# Mutating an antibody Fv against a Paenibacillus PqqD family protein

The site on this target, a PqqD family protein from an unclassified Paenibacillus, mixes acidic side chains with aromatic and aliphatic ones. A binder has to cover the hydrophobic patches without burying the neighbouring carboxylates unpaired. All structures and binding effects described here are computed, not measured.

Target: MKNKINKHLIVYEEDEEIILLNLVDNKFFALDFISSIFWKQINLEKENKEIVDYISKQFEVTKEQVQKDLEIFLRDLKKSGVIITE

Starting Fv: VH: QVQLVQSGGEVKKPGASVKVSCKASGYPLLFLKISWVRQAPGQGLEWMGWIRGVNGKTNYEQKFQGRVTMTTDTSTGTAYMELRSLTSDDTAVYYCARRPNSAQPNLIRRFLVVWGQGTTVTVSS VL: DIQLTQSPDSLAVSLGERATINCKSSQSLLFSVVQKNSLAWYQQKPGQPPKLLIYWASNRFSGVPDRFSGSGSGTDFTLTISSLQAEDVAVYYCQQPLEYPLTFGGGTKVDIK

Predicted structure:
């Protein structure tokens, strides 16, 4: 499963944490450190499985926990139109 | 469900050090950024710094730079704050606190939402 | 560093009446990226840690009664308790998370008259 990013975003980053501003509805999303990495992986056009494997290995956490966190992250951003899943 | 449970109160002499623990439960400490805030008796709140669980990166308030060391033990889910060269001015309740861990719309992650119960440190001669 | 000055230092208000607490910042708290004022209000009851009431100057946090409201912009902010209840006896702090170091106001003690 591959996520596609809406082109109407301003990306701001400070202290390795990202804020996304959606220009269509002027909503913003303040991402924590891990969510900011999720975002960067999505921008590299990584599939969900690839993201889970990468984070699980890099931070020594279970794939189940990472998968759950990624699903919540994607659900929230998809609901707001920030991403589209193909 | 994220809870922060701190170690018990301590009495110290001037010149000693204190190390306060803050155990996170309900969410991995790895994903948390823990702030430390203190409150002297009858006084307001003073931010001391934060530590990021995933990489141990810290940001100390200038007043405490050189006297404070913040660490984490991700295997136990515990954050630590050590304050050295204590004086009577360091008598306070010490809190750990954390920001929200949600990516909800319009929610900023710099507000402190979950606080530990506090650890009283008394410095007396 | 951003300094926050609260007024009054204390106030006594009759049950059911309005309490008004002011917080003034040494510089604008507007976070220009999202056009919102980075200001929080906390309530602290005796022997307890602070509890978040208001974020982004005017947004009530989950579970906070609607008698609590925040307003203001730039450098001048207000916390209002529209109808004071007995359980609202506490010290209230404003706090700015716009830039480090994070700073708090000196606190306002609210009592029942």
């Amino acid at each position: 499963m591959k996520n596609k990013i809406n082109k109407h975003l301003i990306v701001y980053e400070e202290d390795e944490e990202i804020i996304l501003l959606n220009l269509v509805d002027n909503k913003f999303f303040a991402l924590d450190f891990i969510s900011s990495i999720f975002w960067k992986q999505i921008n590299l056009e990584k599939e969900n499985k690839e993201i889970v494997d990468y984070i699980s290995k890099q931070f020594e956490v279970t794939k189940e926990q990472v998968q759950k966190d990624l699903e919540i992250f994607l659900r929230d951003l998809k609901k707001s139109g920030v991403i589209i899943t193909e | 469900q994220v809870q922060l449970v701190q170690s018990g109160g301590e009495v110290k002499k001037p010149g000693a050090s204190v190390k306060v623990s803050c155990k996170a439960s309900g969410y991995p400490l790895l994903f948390l950024k823990i702030s430390w805030v203190r409150q002297a008796p009858g006084q307001g709140l003073e931010w001391m710094g934060w530590i990021r669980g995933v990489n141990g990166k810290t940001n100390y308030e200038q007043k405490f730079q050189g006297r404070v060391t913040m660490t984490t033990d991700t295997s136990t889910g515990t954050a630590y704050m050590e304050l050295r060269s204590l004086t009577s001015d360091d008598t306070a309740v010490y809190y750990c606190a954390r920001r929200p861990n949600s990516a909800q719309p319009n929610l900023i992650r710099r507000f402190l939402v979950v606080w530990g119960q506090g650890t009283t440190v008394t410095v007396s001669s | 560093d951003i300094q926050l000055t609260q007024s009054p230092d204390s106030l006594a208000v009759s049950l059911g009446e309005r309490a008004t607490i002011n917080c003034k910042s040494s510089q604008s708290l507007l976070f220009s990226v999202v056009q919102k004022n980075s200001l929080a209000w906390y309530q602290q009851k005796p022997g307890q840690p602070p509890k978040l009431l208001i974020y982004w100057a005017s947004n009530r946090f989950s579970g906070v009664p609607d008698r609590f409201s925040g307003s203001g912009s730039g450098t001048d902010f207000t916390l209002t308790i529209s109808s004071l209840q007995a359980e609202d006896v506490a010290v209230y702090y404003c706090q700015q998370p716009l830039e480090y170091p994070l700073t708090f106001g000196g606190g306002t003690k609210v009592d029942i008259k």

Numbering is sequential along each chain. Binder residues are labelled VH or VL, and each variant is compared with the parent, the best design so far.

## VL F31I

VL F31I is predicted to weaken binding. In CDR-L1, the phenylalanine rests against target I19, whereas isoleucine meets target F28. VL V33 also leaves target Y12, VH N106 stops packing against target F28, and VH R110 loses its salt bridge to target D15. The branched side chain may disturb how the surrounding loops sit. The parent stays.

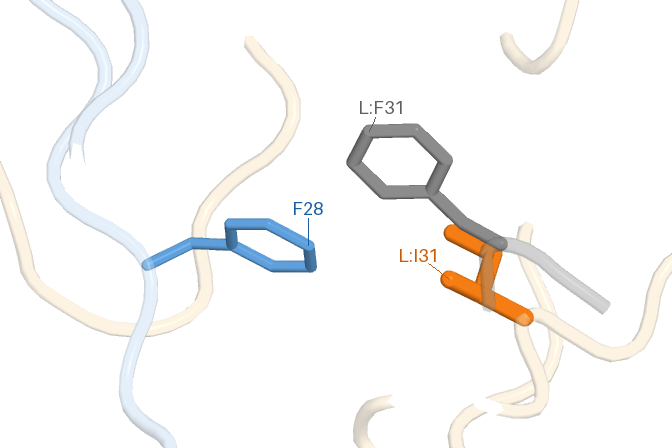
VL F31I near target F28, with the old binder overlaid on the new pose, the old side chain gray, the new one orange and target residues blue. The close-ups each come from a single predicted structure, whose polar contacts are dashed; the discussion ignores those that don't recur across predictions.

## VH R52E

VH R52E is a poorer predicted binder. This CDR-H2 arginine forms salt bridges with target E16 and E17 and hydrogen-bonds to the target D15 backbone. Glutamate keeps only the packing against target F33 and brings a negative charge close to target E16. Lost pairing and repulsion probably outweigh the new contacts made by VH S102 and A103, and the mutation is dropped.

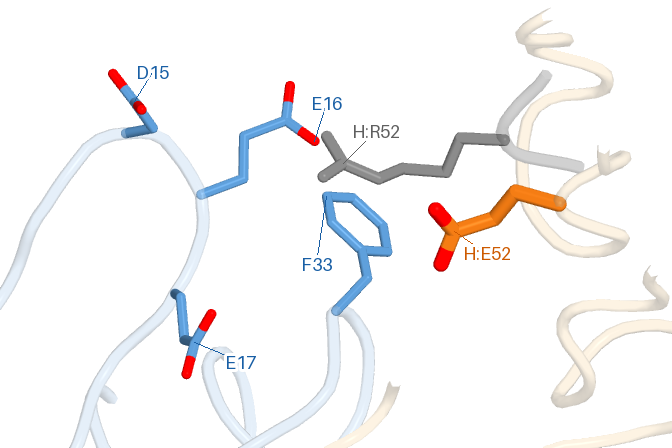
VH R52E with target D15, E16, E17 and F33.

## VH P28R

VH P28R is predicted to stabilize the complex. The CDR-H1 proline has no lasting contact with the target, but arginine reaches a helix, pairing with target D69 and lying against target I72. The gain plausibly comes from giving that carboxylate a partner. This variant becomes the parent.

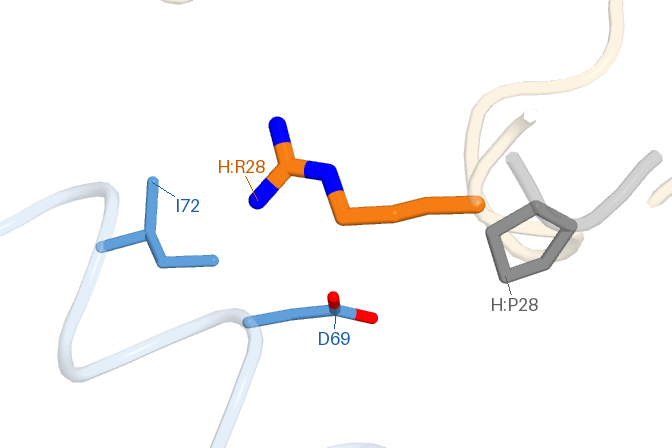
VH P28R with target D69 and I72, the old binder overlaid on the new pose.

## VH F31R + P105S + N106D

With VH F31R + P105S + N106D, predicted binding is improved. VH F31 lies against target D32, I34 and D69 without compensating either acid. Arginine keeps the I34 contact, forms salt bridges with both aspartates and hydrogen-bonds to target S35.

In CDR-H3, VH S105 gives up the proline's packing against target F29, and VH D106 loses the asparagine's hydrogen bonds to target F28. The new charge pairs are a likely source of the gain, although no mutation is tested alone. All three are carried forward.

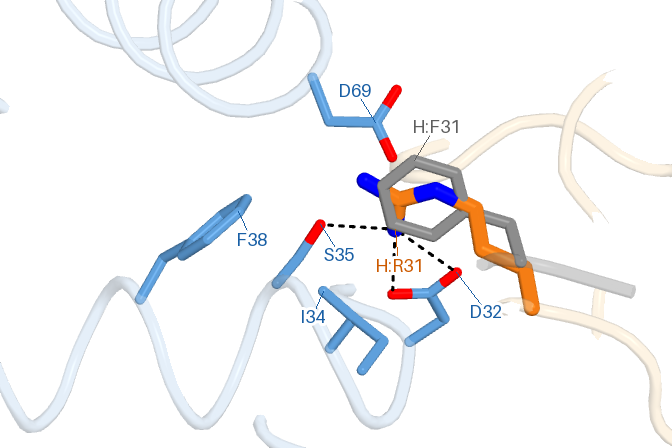
VH F31R with target D32, I34, S35, F38 and D69.

## VH R110Y

VH R110Y is predicted to be tolerated. This CDR-H3 position trades a salt bridge with target E14 for packing against target I19. The two interactions may be of similar value, and the parent keeps its arginine.

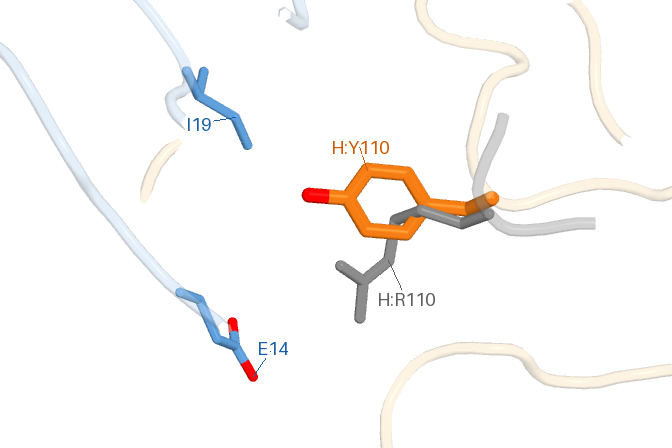
VH R110Y with target E14 and I19.

## VL F31H

VL F31H leaves predicted binding unchanged. In the current parent, phenylalanine touches target Y12 and I19, while histidine reaches only Y12. The hydrogen bond from VL Y100 to target D15 also goes, suggesting that neither lost contact is essential. Histidine is not adopted.

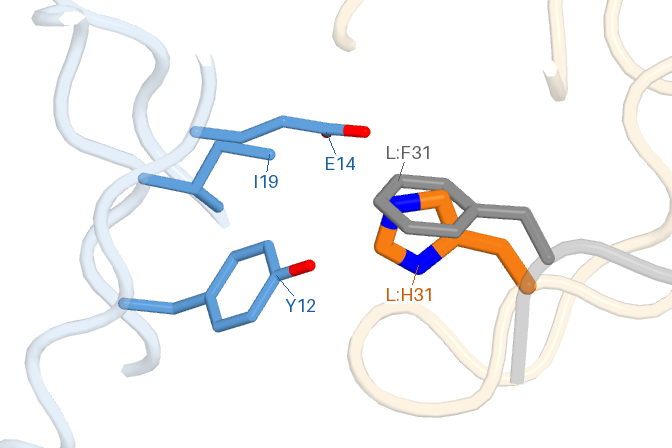
VL F31H with target Y12, E14 and I19.

## VH L30Y

VH L30Y is predicted to strengthen binding. In CDR-H1, leucine touches only target V61. Tyrosine spreads across target I34, V61, Q65 and D69 and adds a hydrogen bond to D69. A ring tipped with a hydroxyl seems well matched to a hydrophobic patch with an acidic rim. This variant is the new parent.

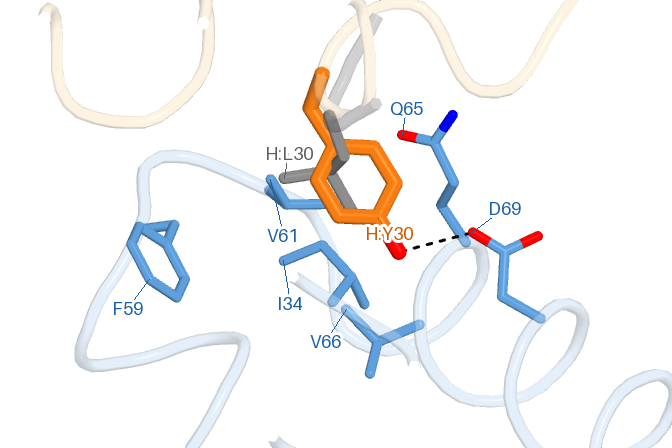
VH L30Y with target I34, F59, V61, Q65, V66 and D69.

## VH V54A + VH Q104S + VL F31Y

Predicted binding is unchanged by VH V54A + VH Q104S + VL F31Y. Alanine preserves the valine's contacts with target F33 and F59, and VH position 104 only grazes the target with either residue. VL Y31 keeps target I19 and exchanges target Y12 for a hydrogen bond to target E14, while VH R52 loses its pairing with target E17. Gains and losses may cancel, and the parent stands.

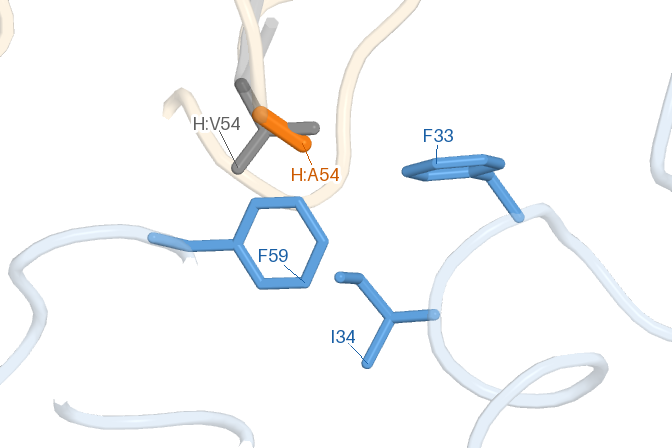
VH V54A with target F33, I34 and F59.

## VH V54A + VH R109P + VL S32P

VH V54A + VH R109P + VL S32P is predicted to be tolerated. Alanine again reaches target F33 and F59. Proline at VH 109 largely gives up the arginine's packing against target A30 and D32, and VL position 32 makes no persistent contact before or after. The side chains replaced appear dispensable in combination, but nothing is carried forward.

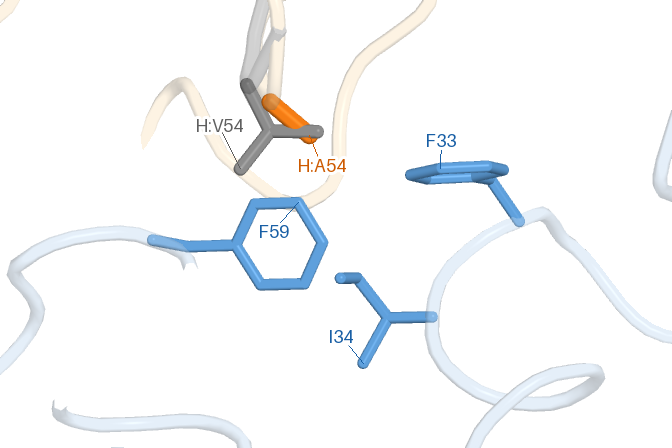
VH V54A with target F33, I34 and F59.

## VH Y30K + R31Q + D106R

VH Y30K + R31Q + D106R is predicted to destabilize the complex severely. Lysine abandons the tyrosine's patch and merely touches target D32. Glutamine holds none of the arginine's contacts, including its salt bridges to target D32 and D69. VH R106 gains packing against target F29 and a backbone hydrogen bond with target A30. The CDR-H1 losses probably dominate, though their shares cannot be separated. The parent is retained.

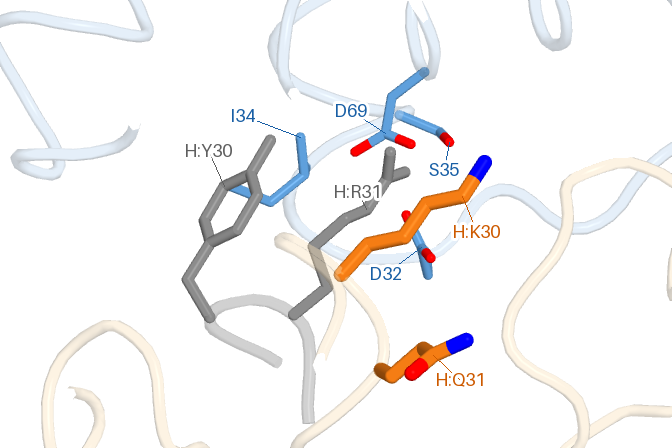
VH Y30K + R31Q with target D32, I34, S35 and D69, the old binder overlaid on the new pose.

## VH S105R

VH S105R has no appreciable effect on predicted binding. Serine only brushes target F28. Arginine lies against target F29 but approaches the positive charge of target K27, and VH R52 loses its bridge to target E17. These changes may offset the added packing, and serine stays.

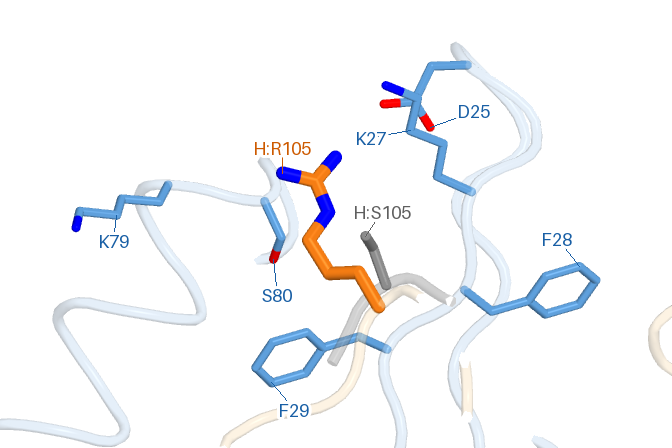
VH S105R with target K27, F28, F29 and nearby residues.

## VL K36M

VL K36M is predicted to be tolerated. Lysine and methionine both rest against target F28, suggesting that this CDR-L1 position uses the aliphatic part of its side chain and does not need the charge. The parent is unchanged.

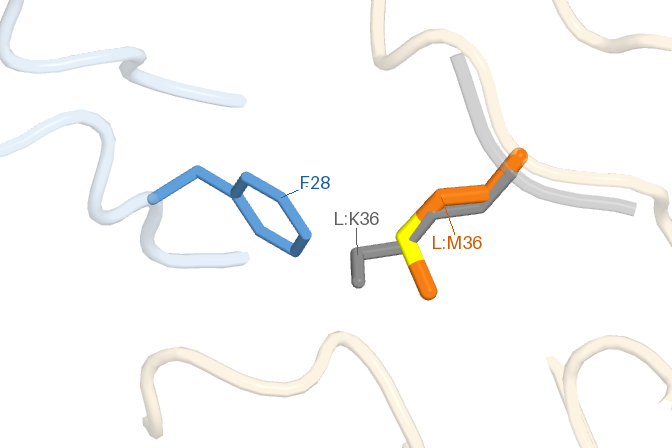
VL K36M with target F28.

## VH S105G

With VH S105G, predicted binding is unchanged. Like serine, glycine only skims the target around F28, so removing the side chain probably costs little. The bridge from VH R52 to target E17 again disappears without a net penalty. Glycine is not kept.

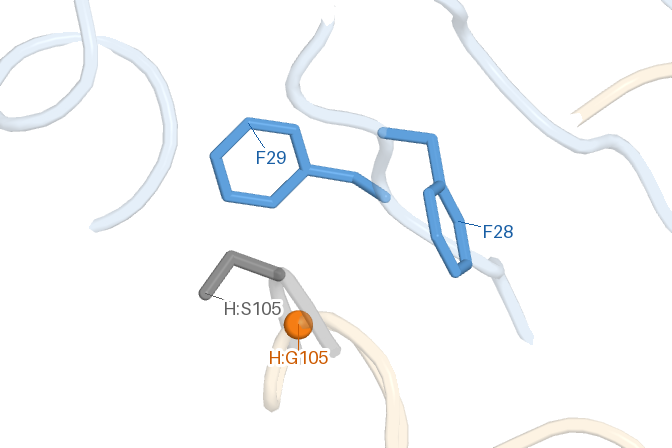
VH S105G with target F28 and F29.

## VH Y30S + VH R31Y + VL V33A

VH Y30S + VH R31Y + VL V33A is a much poorer predicted binder. Serine hydrogen-bonds to target D32 but leaves the tyrosine's patch, and VH Y31 replaces none of the arginine's interactions. VL A33 still touches target Y12, while VH R52 loses its hold on target D15 and E17. The damage again points to VH positions 30 and 31, without isolating either. The variant is dropped.

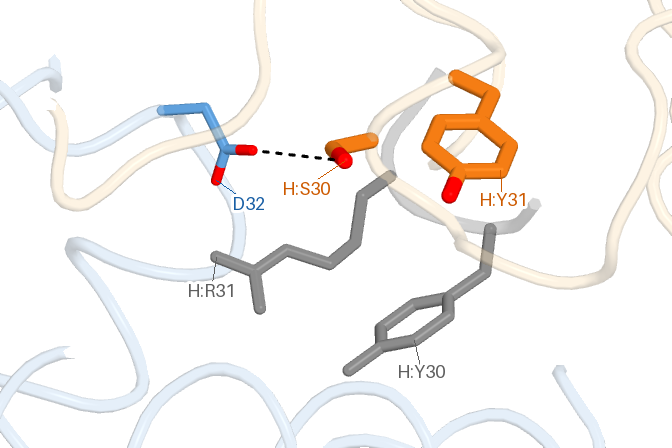
VH Y30S + R31Y near target D32, the old binder overlaid on the new pose.

## VH D106S

VH D106S leaves predicted binding where it was. Serine sits against target F28, which aspartate only grazes, but this small contact appears to add little. The parent keeps aspartate.

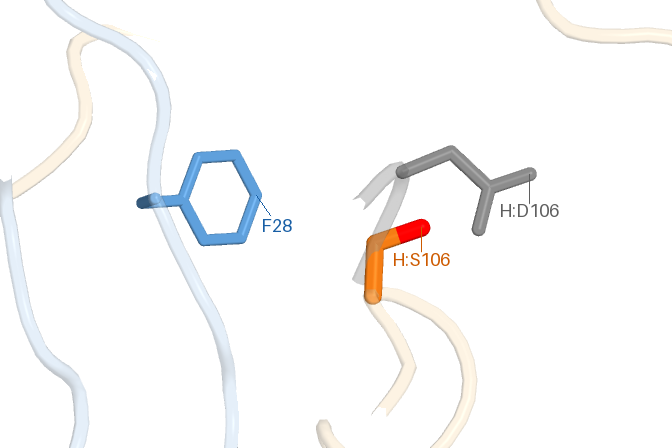
VH D106S with target F28, the old binder overlaid on the new pose.

## VH R52T

Predicted binding is reduced by VH R52T. Threonine loses the arginine's contacts with target D15, E16, E17 and F33, and a new backbone hydrogen bond from VH Q104 to target A30 does not make up for them. Since a neutral replacement is also costly, arginine seems to contribute attraction of its own, beyond avoiding the repulsion seen with glutamate. It is retained.

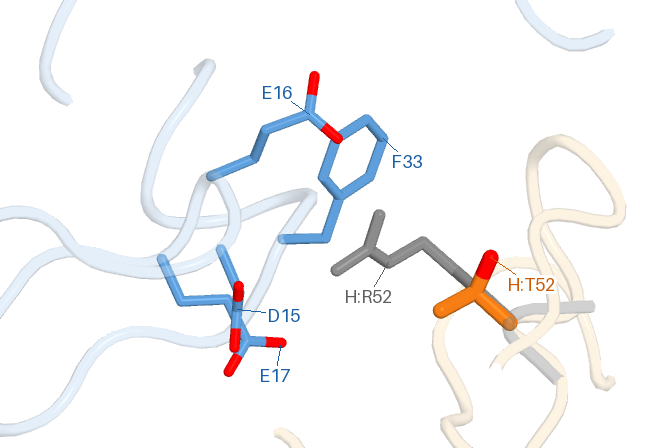
VH R52T with target D15, E16, E17 and F33.

## VL F31M

VL F31M is predicted to be tolerated. Methionine keeps the contact with target Y12 and releases target I19, which VL V34 picks up. An aromatic ring therefore seems unnecessary here. The parent stays.

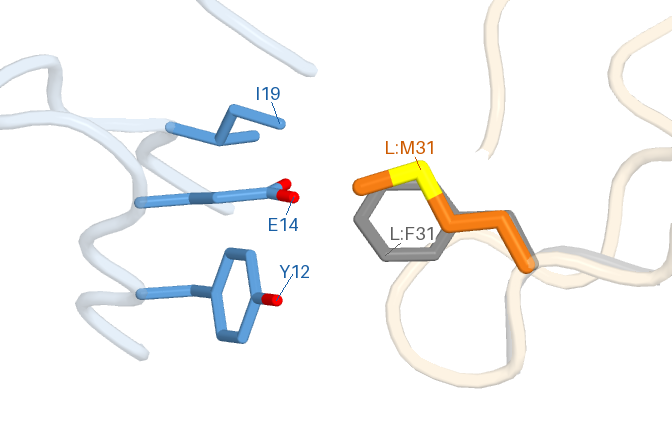
VL F31M with target Y12, E14 and I19.

## The resulting design

The best design is the parent established by VH L30Y, carrying VH P28R + L30Y + F31R + P105S + N106D. It is a far better predicted binder than the starting Fv, and its interface is modelled with confidence.

Final Fv: VH: QVQLVQSGGEVKKPGASVKVSCKASGYRLYRLKISWVRQAPGQGLEWMGWIRGVNGKTNYEQKFQGRVTMTTDTSTGTAYMELRSLTSDDTAVYYCARRPNSAQSDLIRRFLVVWGQGTTVTVSS VL: DIQLTQSPDSLAVSLGERATINCKSSQSLLFSVVQKNSLAWYQQKPGQPPKLLIYWASNRFSGVPDRFSGSGSGTDFTLTISSLQAEDVAVYYCQQPLEYPLTFGGGTKVDIK

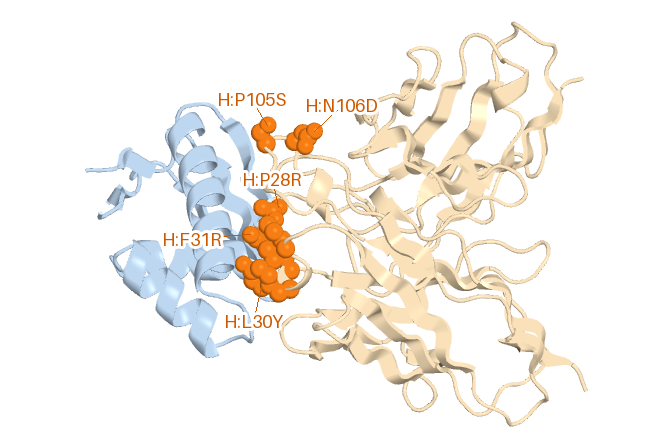
The whole final complex, with the target pale blue, the binder pale orange and side chains that differ from the start as orange spheres.

## What this target wants

The predictions favor positive charge aimed at two acidic regions. In CDR-H1, arginine at VH 28 pairs with target D69, and arginine at VH 31 bridges target D32 and D69. Between them, VH 30 is best served, among the residues tried, by a tyrosine that covers target I34 and V61 and hydrogen-bonds to D69. In CDR-H2, arginine at VH 52 engages target D15 to E17, supported by VH K33, K57 and R99.

The remaining contacts look more permissive. Valine or alanine at VH 54 reaches target F33 and F59, and VL 31 and 36 accept other side chains that preserve some packing. The substitutions tried singly at VH 105, 106 and 110 make little predicted difference.

The predictions disfavor glutamate or threonine at VH 52, isoleucine at VL 31 in the starting background, and above all replacing VH Y30 and R31 together.